A phenylalanine on a strand stands out in this site on an AlpA family transcriptional regulator from Leptospira, the target of a 71-residue minibinder. Nothing here is measured: structures and binding effects alike are computed predictions.

Target sequence: MNALATKTSKIKLSSHIRKLFYSPKEFGRILGKSEKTILRWDERGDFPFPRYDFGERSSGWLISDVEKWLNSRASKKDKT

Starting binder: SNMNEGELAAARRVVRQIRRLLRRLRRYNPKYADIWRTVVYRARYDLEVLREIREVVREILRDYEEAAAAQ

Structure prediction before any mutation:
């Protein structure tokens, strides 16, 4: 097996997508929840935007989708 | 809010550029390219997001092409 092919297949994808996607851990930090909870909420359909799964822990939600949704919630829901 | 005609034309141009990159990426990883096609379609009216997608896809493709050249 070629070591370069193995190296390429294993690690570069997750580092590249961090510019565009929140991981489940990052999204959890935003909402004050564990990544397990975020993934469970996503599976239930609680978010109005898709999760993209590129494999090898390269999954998450577009930062722009999350930010628009958070801004929309803040606009609709006055802070008490 | 609504893009003006100039911004829409720019977005369409960036979508075409990304689609050309995805044709190349498909040769290395077709499932990965198909996921990016969906991301691009959903973002097609958001020029800033499209420019970020283009940068990320360029970086990914460069890594595949560099690995292929080393073989």
């Amino acid at each position: 097996m070629n070591a370069l092919a193995t190296k390429t297949s294993k690690i570069k994808l997750s580092s590249h997508i961090r510019k565009l996607f929140y991981s489940p851990k990052e999204f959890g930090r935003i909402l004050g929840k564990s990544e397990k909870t975020i993934l469970r909420w996503d599976e239930r359909g609680d978010f109005p935007f898709p999760r993209y799964d590129f494999g090898e822990r390269s999954s998450g939600w577009l930062i722009s989708d999350v930010e628009k949704w958070l801004n929309s919630r803040a606009s609709k829901k006055d802070k008490t | 809010s609504n893009m003006n005609e100039g911004e829409l034309a720019a977005a369409r141009r960036v979508v075409r550029q990304i689609r050309r990159l995805l044709r190349r990426l498909r040769r290395y990883n077709p499932k990965y390219a198909d996921i990016w096609r969906t991301v691009v379609y959903r973002a097609r009216y958001d020029l800033e997001v499209l420019r970020e997608i283009r940068e990320v896809v360029r970086e990914i493709l460069r890594d595949y092409e560099e690995a292929a050249a080393a073989q």

Each variant is made from the baseline, the best design so far. Mutated residues belong to the binder, and the partners they touch belong to the target.

Is aspartate in place of Val39, which rests against Phe21, Tyr52 and Leu62 from the binder's second helix, a gain or a loss? Seemingly a large loss in predicted binding. No reliable complex emerges, probably because burying a charge among these side chains is costly.

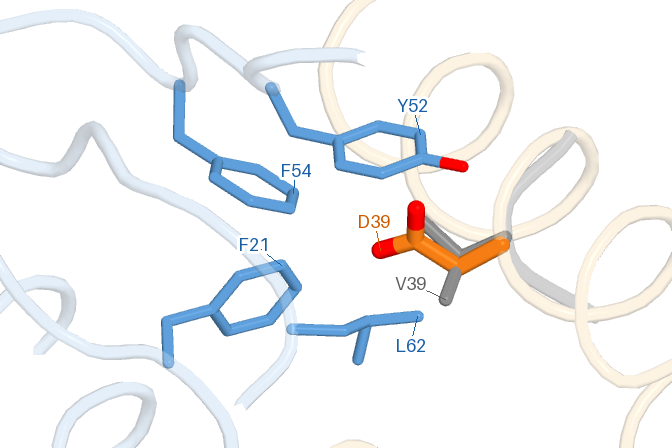
Aspartate (orange) in place of Val39 (gray) is overlaid on the earlier pose, with target Phe21, Tyr52, Phe54 and Leu62 in blue. Each close-up shows one of several predicted models, with close polar atoms joined by dashes; the text goes by what most predictions agree on, which may be fewer bonds.

What's the likely effect of tyrosine in place of Glu52, a third-helix residue touching Leu20? Likely a large loss in predicted binding. The binder's placement becomes uncertain; the ring may not fit, though the old contact hardly explains so much.

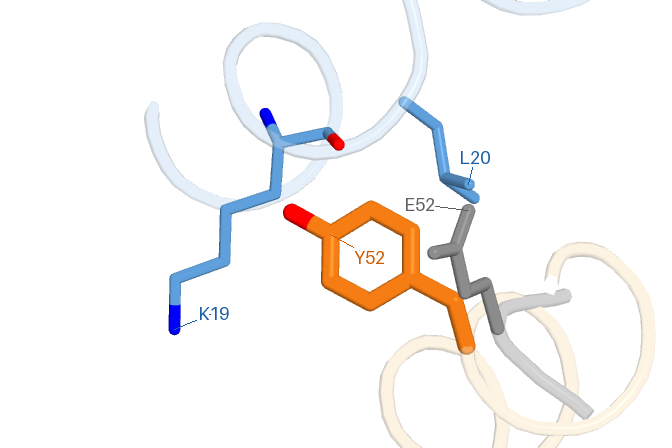
Tyrosine in place of Glu52 appears with target Lys19 and Leu20.

Third-helix Val56 nestles among His16, Lys19 and Leu20, while terminal Gln71 has no lasting partner. Would aspartate in place of Val56 and leucine in place of Gln71 make a stronger or weaker candidate? Much weaker, predictions suggest. No convincing complex forms, plausibly because aspartate spoils nonpolar packing, though neither mutation is tested alone.

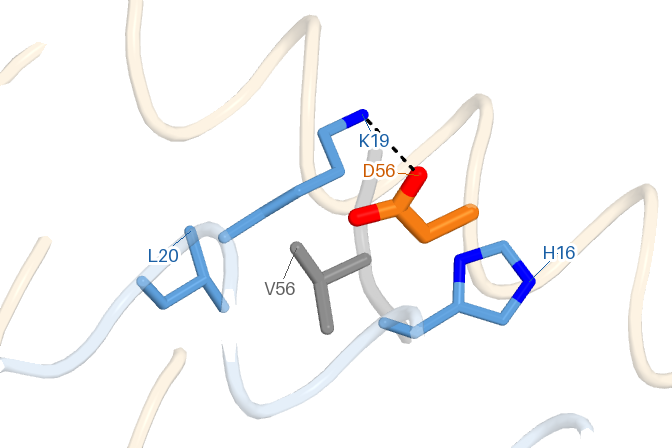
Aspartate in place of Val56 appears with target His16, Lys19 and Leu20.

Would I regret ordering phenylalanine in place of Ile35, which meets Tyr52 and Phe54 from the second helix? Probably; modelled binding gets worse. The ring additionally reaches Ile17 and Phe21, but binder Tyr32 and Trp36 lose target Phe54, suggesting that it crowds its neighbours.

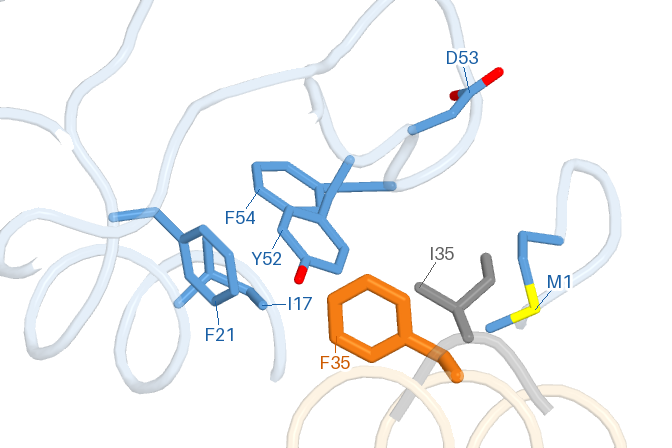
Phenylalanine in place of Ile35 appears with target Ile17, Phe21, Tyr52 and Phe54.

Third-helix Glu59 hydrogen-bonds to His16 and forms a salt bridge with Lys19. Which binds more tightly, the baseline or a variant with leucine in place of Glu59? Neither; the predictions look equivalent, and glutamate stays. Leucine leans on His16, perhaps offsetting the lost polar interactions.

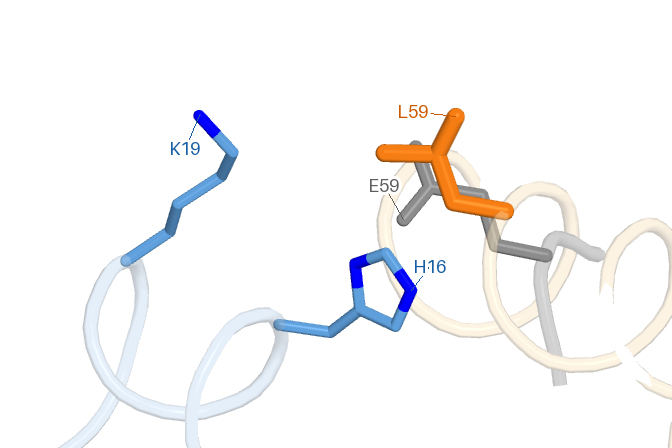
Leucine in place of Glu59 appears with target His16 and Lys19.

Second-helix Tyr32 touches Leu13 and Phe54, and loop residue Asp46 pairs with Lys68. True or false: phenylalanine in place of Tyr32 with leucine in place of Asp46 weakens binding? True, predicted binding becomes far weaker. The binder finds no dependable position; losing the salt bridge may matter, but so may losing the hydroxyl.

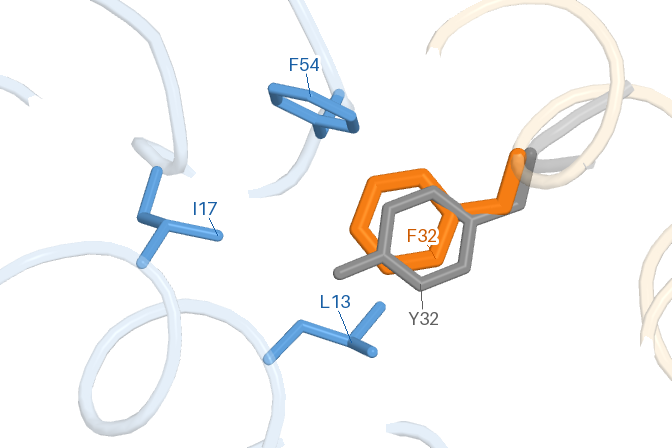
Phenylalanine in place of Tyr32 is overlaid on the earlier pose beside target Leu13, Ile17 and Phe54.

Second-helix Arg42 lies against Pro50, hydrogen-bonds to Tyr52 and forms a salt bridge with Asp65. Is lysine in place of Arg42 a gain or a loss, in your view? Seemingly a large predicted loss. Placement is unresolved despite the conserved charge, so arginine's reach and branched hydrogen-bonding head probably matter.

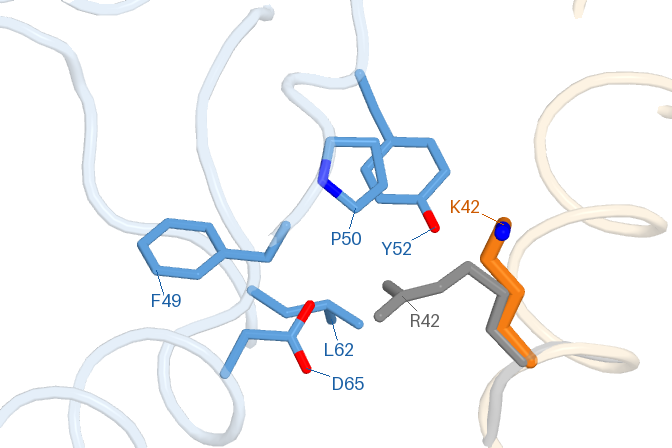
Lysine in place of Arg42 is overlaid on the earlier pose beside target Pro50, Tyr52 and Asp65.

What's the likely effect of tyrosine in place of Trp36, which contacts Leu20, Phe21 and Phe54 from the second helix? Likely a gain in computed binding, making this the baseline. Tyrosine keeps those partners and binder Lys31 reaches target Phe54, although binder Glu52 and Tyr64 release target Leu20 and Thr8, respectively. A smaller ring may seat the helix more comfortably.

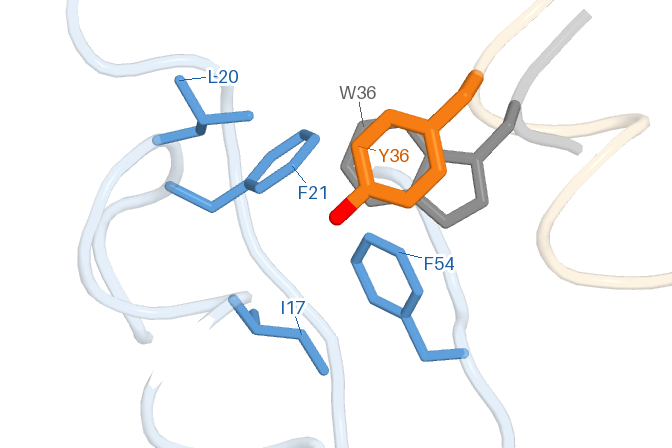
Tyrosine in place of Trp36 appears with target Ile17, Leu20, Phe21 and Phe54.

Tyr36 now covers Leu20, Phe21 and Phe54, while third-helix Ile60 meets Leu13 and His16. Would valine in place of Tyr36 and phenylalanine in place of Ile60 make a stronger or weaker candidate? Far weaker, by prediction. No trustworthy arrangement appears; valine may leave a hollow, phenylalanine may clash, or both.

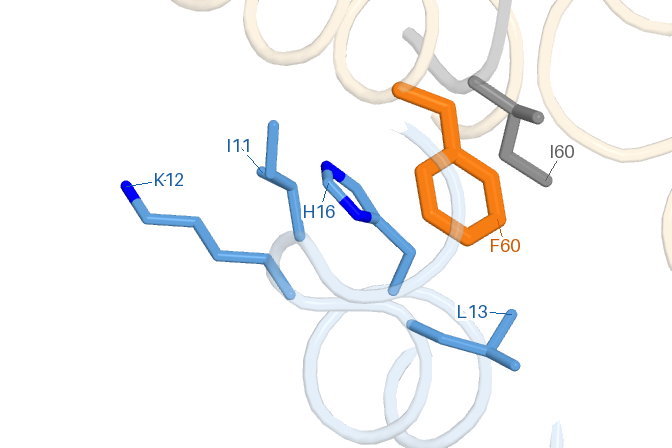
Phenylalanine in place of Ile60 appears with target Ile11, Leu13 and His16.

Would I regret ordering arginine in place of Glu59, the salt-bridge partner of Lys19? Probably; expected binding gets much worse. The complex is no longer well defined. Since leucine is tolerated here, repulsion from target Lys19 is a likelier cause than the missing bridge alone.

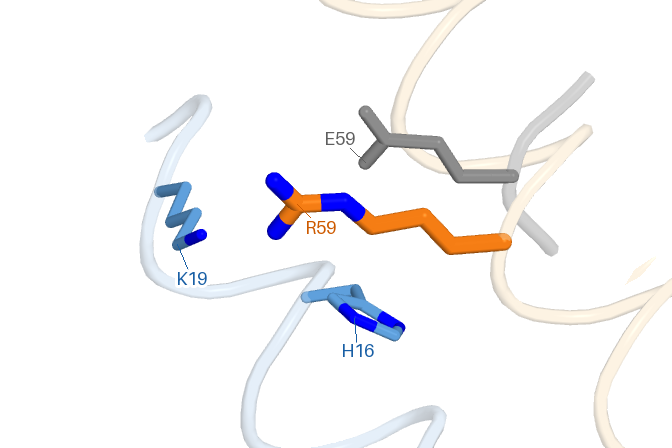
Arginine in place of Glu59 appears with target His16 and Lys19.

Second-helix Lys31 touches Phe54, and Ile60 touches Leu13 and His16. Which binds more tightly, the baseline or a variant with arginine in place of Lys31 and tryptophan in place of Ile60? The baseline, by a wide predicted margin. The variant lacks a clear placement, again suggesting crowding at position 60, though neither ring is tested alone.

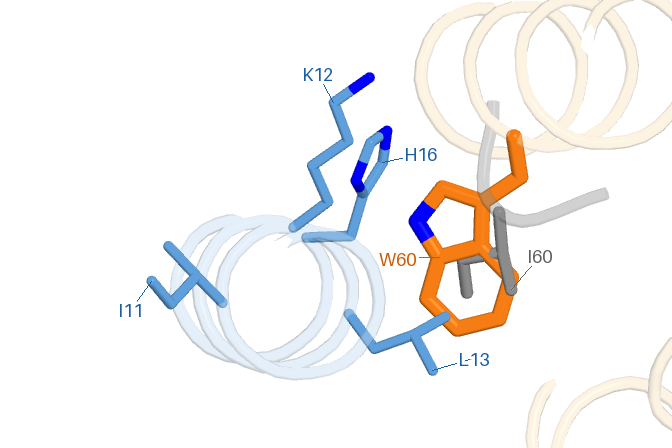
Tryptophan in place of Ile60 appears with target Ile11, Leu13 and His16.

Val39 still meets Phe21, Tyr52 and Leu62, and Glu59 pairs with Lys19. True or false: leucine in place of Val39 with histidine in place of Glu59 weakens binding? True, modelled binding falls sharply. No credible complex results; leucine may overfill valine's space, but histidine could share the blame.

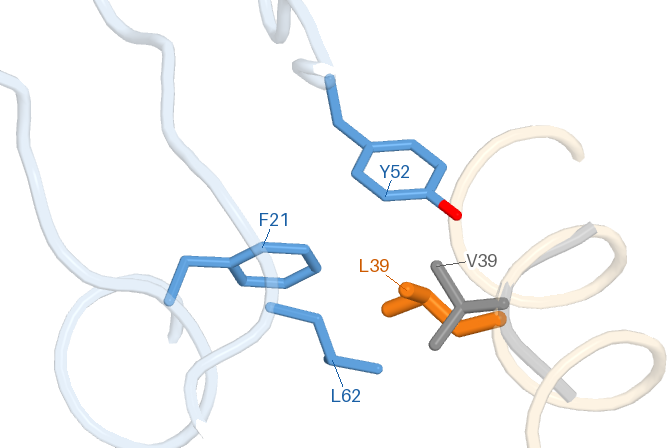
Leucine in place of Val39 is overlaid on the earlier pose beside target Phe21, Tyr52 and Leu62.

Ile35 touches Tyr52 and Phe54, while Tyr36 touches Leu20, Phe21 and Phe54. Would you call threonine in place of Ile35 with phenylalanine in place of Tyr36 a gain or a loss? Seemingly a gain in predicted binding, and both enter the baseline. Each keeps its partners. Thr35 adds Asp53, hydrogen-bonding to its backbone, and Phe36 adds Ile17. Binder Lys31 also reaches target Asp53, while binder Asp63 and Tyr64 leave target Ile11. A hydroxyl plausibly suits the strand's backbone and a plain ring the greasy patch, but the credit cannot be divided.

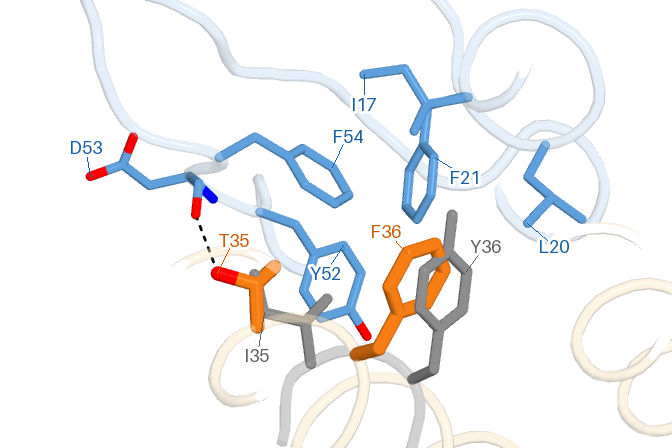
Threonine in place of Ile35 and phenylalanine in place of Tyr36 appear with target Ile17, Phe21, Asp53 and Phe54.

Loop residue Asn29 grazes Leu13, and Arg42 engages Pro50 and Tyr52. What's the likely effect of phenylalanine in place of Asn29 with tyrosine in place of Arg42? Likely a large computed loss. The binder shifts: Phe29 meets Ile11, Tyr42 only brushes Lys68, and binder Tyr64 loses target Leu13. Removing arginine's anchoring is a plausible cause, given the lysine variant.

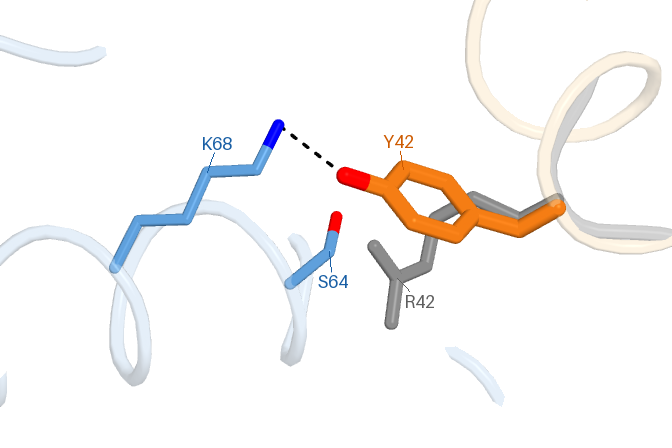
Tyrosine in place of Arg42 appears with target Ser64 and Lys68, the old binder overlaid on the new pose.

Would valine in place of Tyr32, now touching Leu13, Ile17 and Phe54, make a stronger or weaker candidate? Stronger, it seems from the prediction, and it becomes the baseline. Valine keeps Leu13 and Phe54, while binder Asp63 and Tyr64 regain target Ile11, Tyr64 giving up Leu13. Less bulk may let the third helix settle differently.

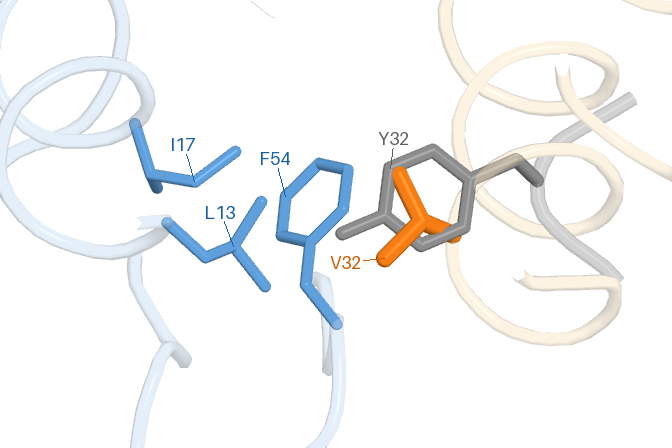
Valine in place of Tyr32 appears with target Leu13, Ile17 and Phe54.

Would I regret ordering lysine in place of Ile60, which sits against Leu13 and His16? Probably; predicted binding drops steeply. The binder cannot be placed reliably, presumably because a charge suits this nonpolar contact poorly.

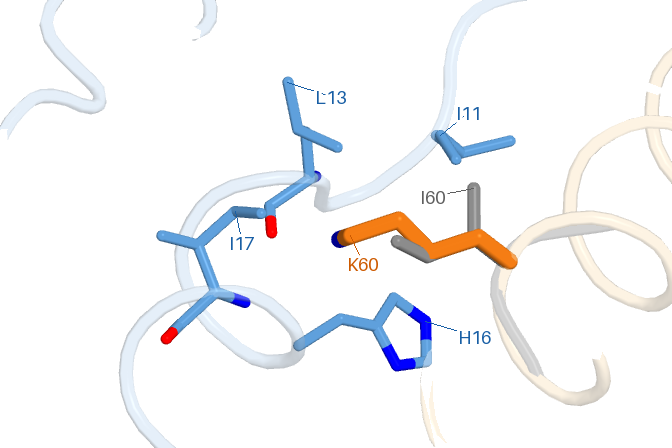
Lysine in place of Ile60 is overlaid on the earlier pose beside target Leu13, His16 and Ile17.

First-helix Tyr28 has no consistent partner. Which binds more tightly, the baseline or a variant with valine in place of Tyr28? Neither; computed binding looks equivalent, so tyrosine stays. Valine also sits apart from the target, which may explain the indifference, although binder Phe36 loses target Phe21.

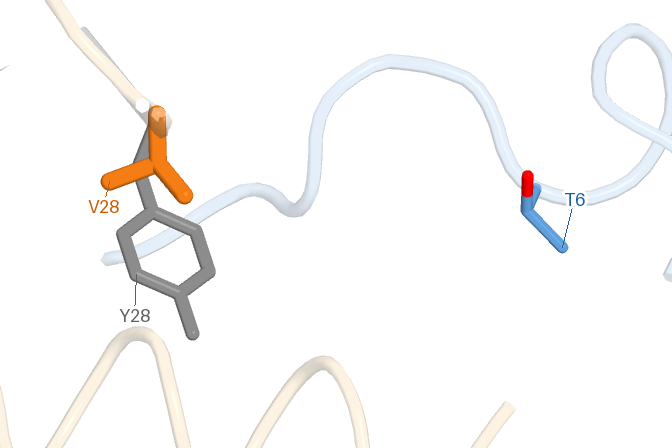
Valine in place of Tyr28 appears with target Thr6.

First-helix Arg19 makes no lasting contact, while Val32 meets Leu13 and Phe54. True or false: glutamate in place of Arg19 with leucine in place of Val32 weakens binding? False; predicted binding barely shifts, and the baseline stands. Glu19 stays unengaged and Leu32 keeps valine's partners. Other changes may cancel: binder Lys31 gains a salt bridge with target Asp53 and binder Val39 reaches target Leu62, but Lys31 and Phe36 lose target Phe54.

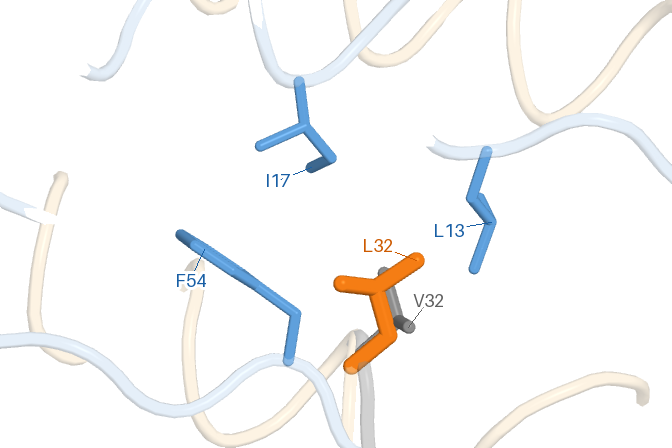
Leucine in place of Val32 appears with target Leu13, Ile17 and Phe54.

Val39 contacts Phe21 and Tyr52, while third-helix Ala67 skims Ser9, Lys10 and Ile11. Is serine in place of Val39 with isoleucine in place of Ala67 a gain or a loss? Seemingly a large modelled loss. Ser39 hydrogen-bonds to Tyr52, Ile67 merely brushes Lys12, and binder Phe36 and Ile60 lose target Phe21 and Leu13, respectively. The bond probably cannot repay the lost packing, though Ile67 may contribute.

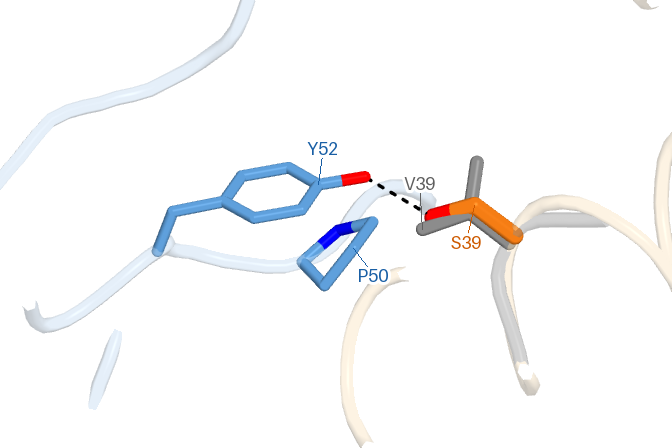
Serine in place of Val39 appears with target Pro50 and Tyr52, the old binder overlaid on the new pose.

The best design carries Val32, Thr35 and Phe36, and is predicted to bind far better than the start: SNMNEGELAAARRVVRQIRRLLRRLRRYNPKVADTFRTVVYRARYDLEVLREIREVVREILRDYEEAAAAQ

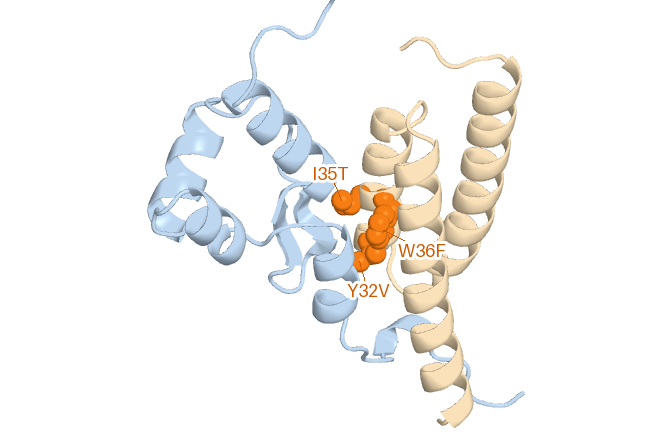
The final complex shows the target in pale blue and the binder in pale orange, with mutated side chains as orange spheres.

The predictions favor a second helix fitted closely to target Phe21, Tyr52 and Phe54: a modest aliphatic residue at binder position 32, threonine at 35 together with phenylalanine at 36, and valine at 39. They favor Arg42 facing target Tyr52 and Asp65, and the best design keeps Asp46 opposite target Lys68. On the third helix, they favor nonpolar Val56 and Ile60 against the target helix bearing Leu13, His16 and Leu20, with glutamate or leucine at 59.

They argue against aspartate at binder position 39, lysine at 42 or 60, arginine at 59, tyrosine at 52 and phenylalanine at 35. Less certainly, since these come paired with other mutations, they also discourage rings at 60, aspartate at 56, and leucine or serine at 39.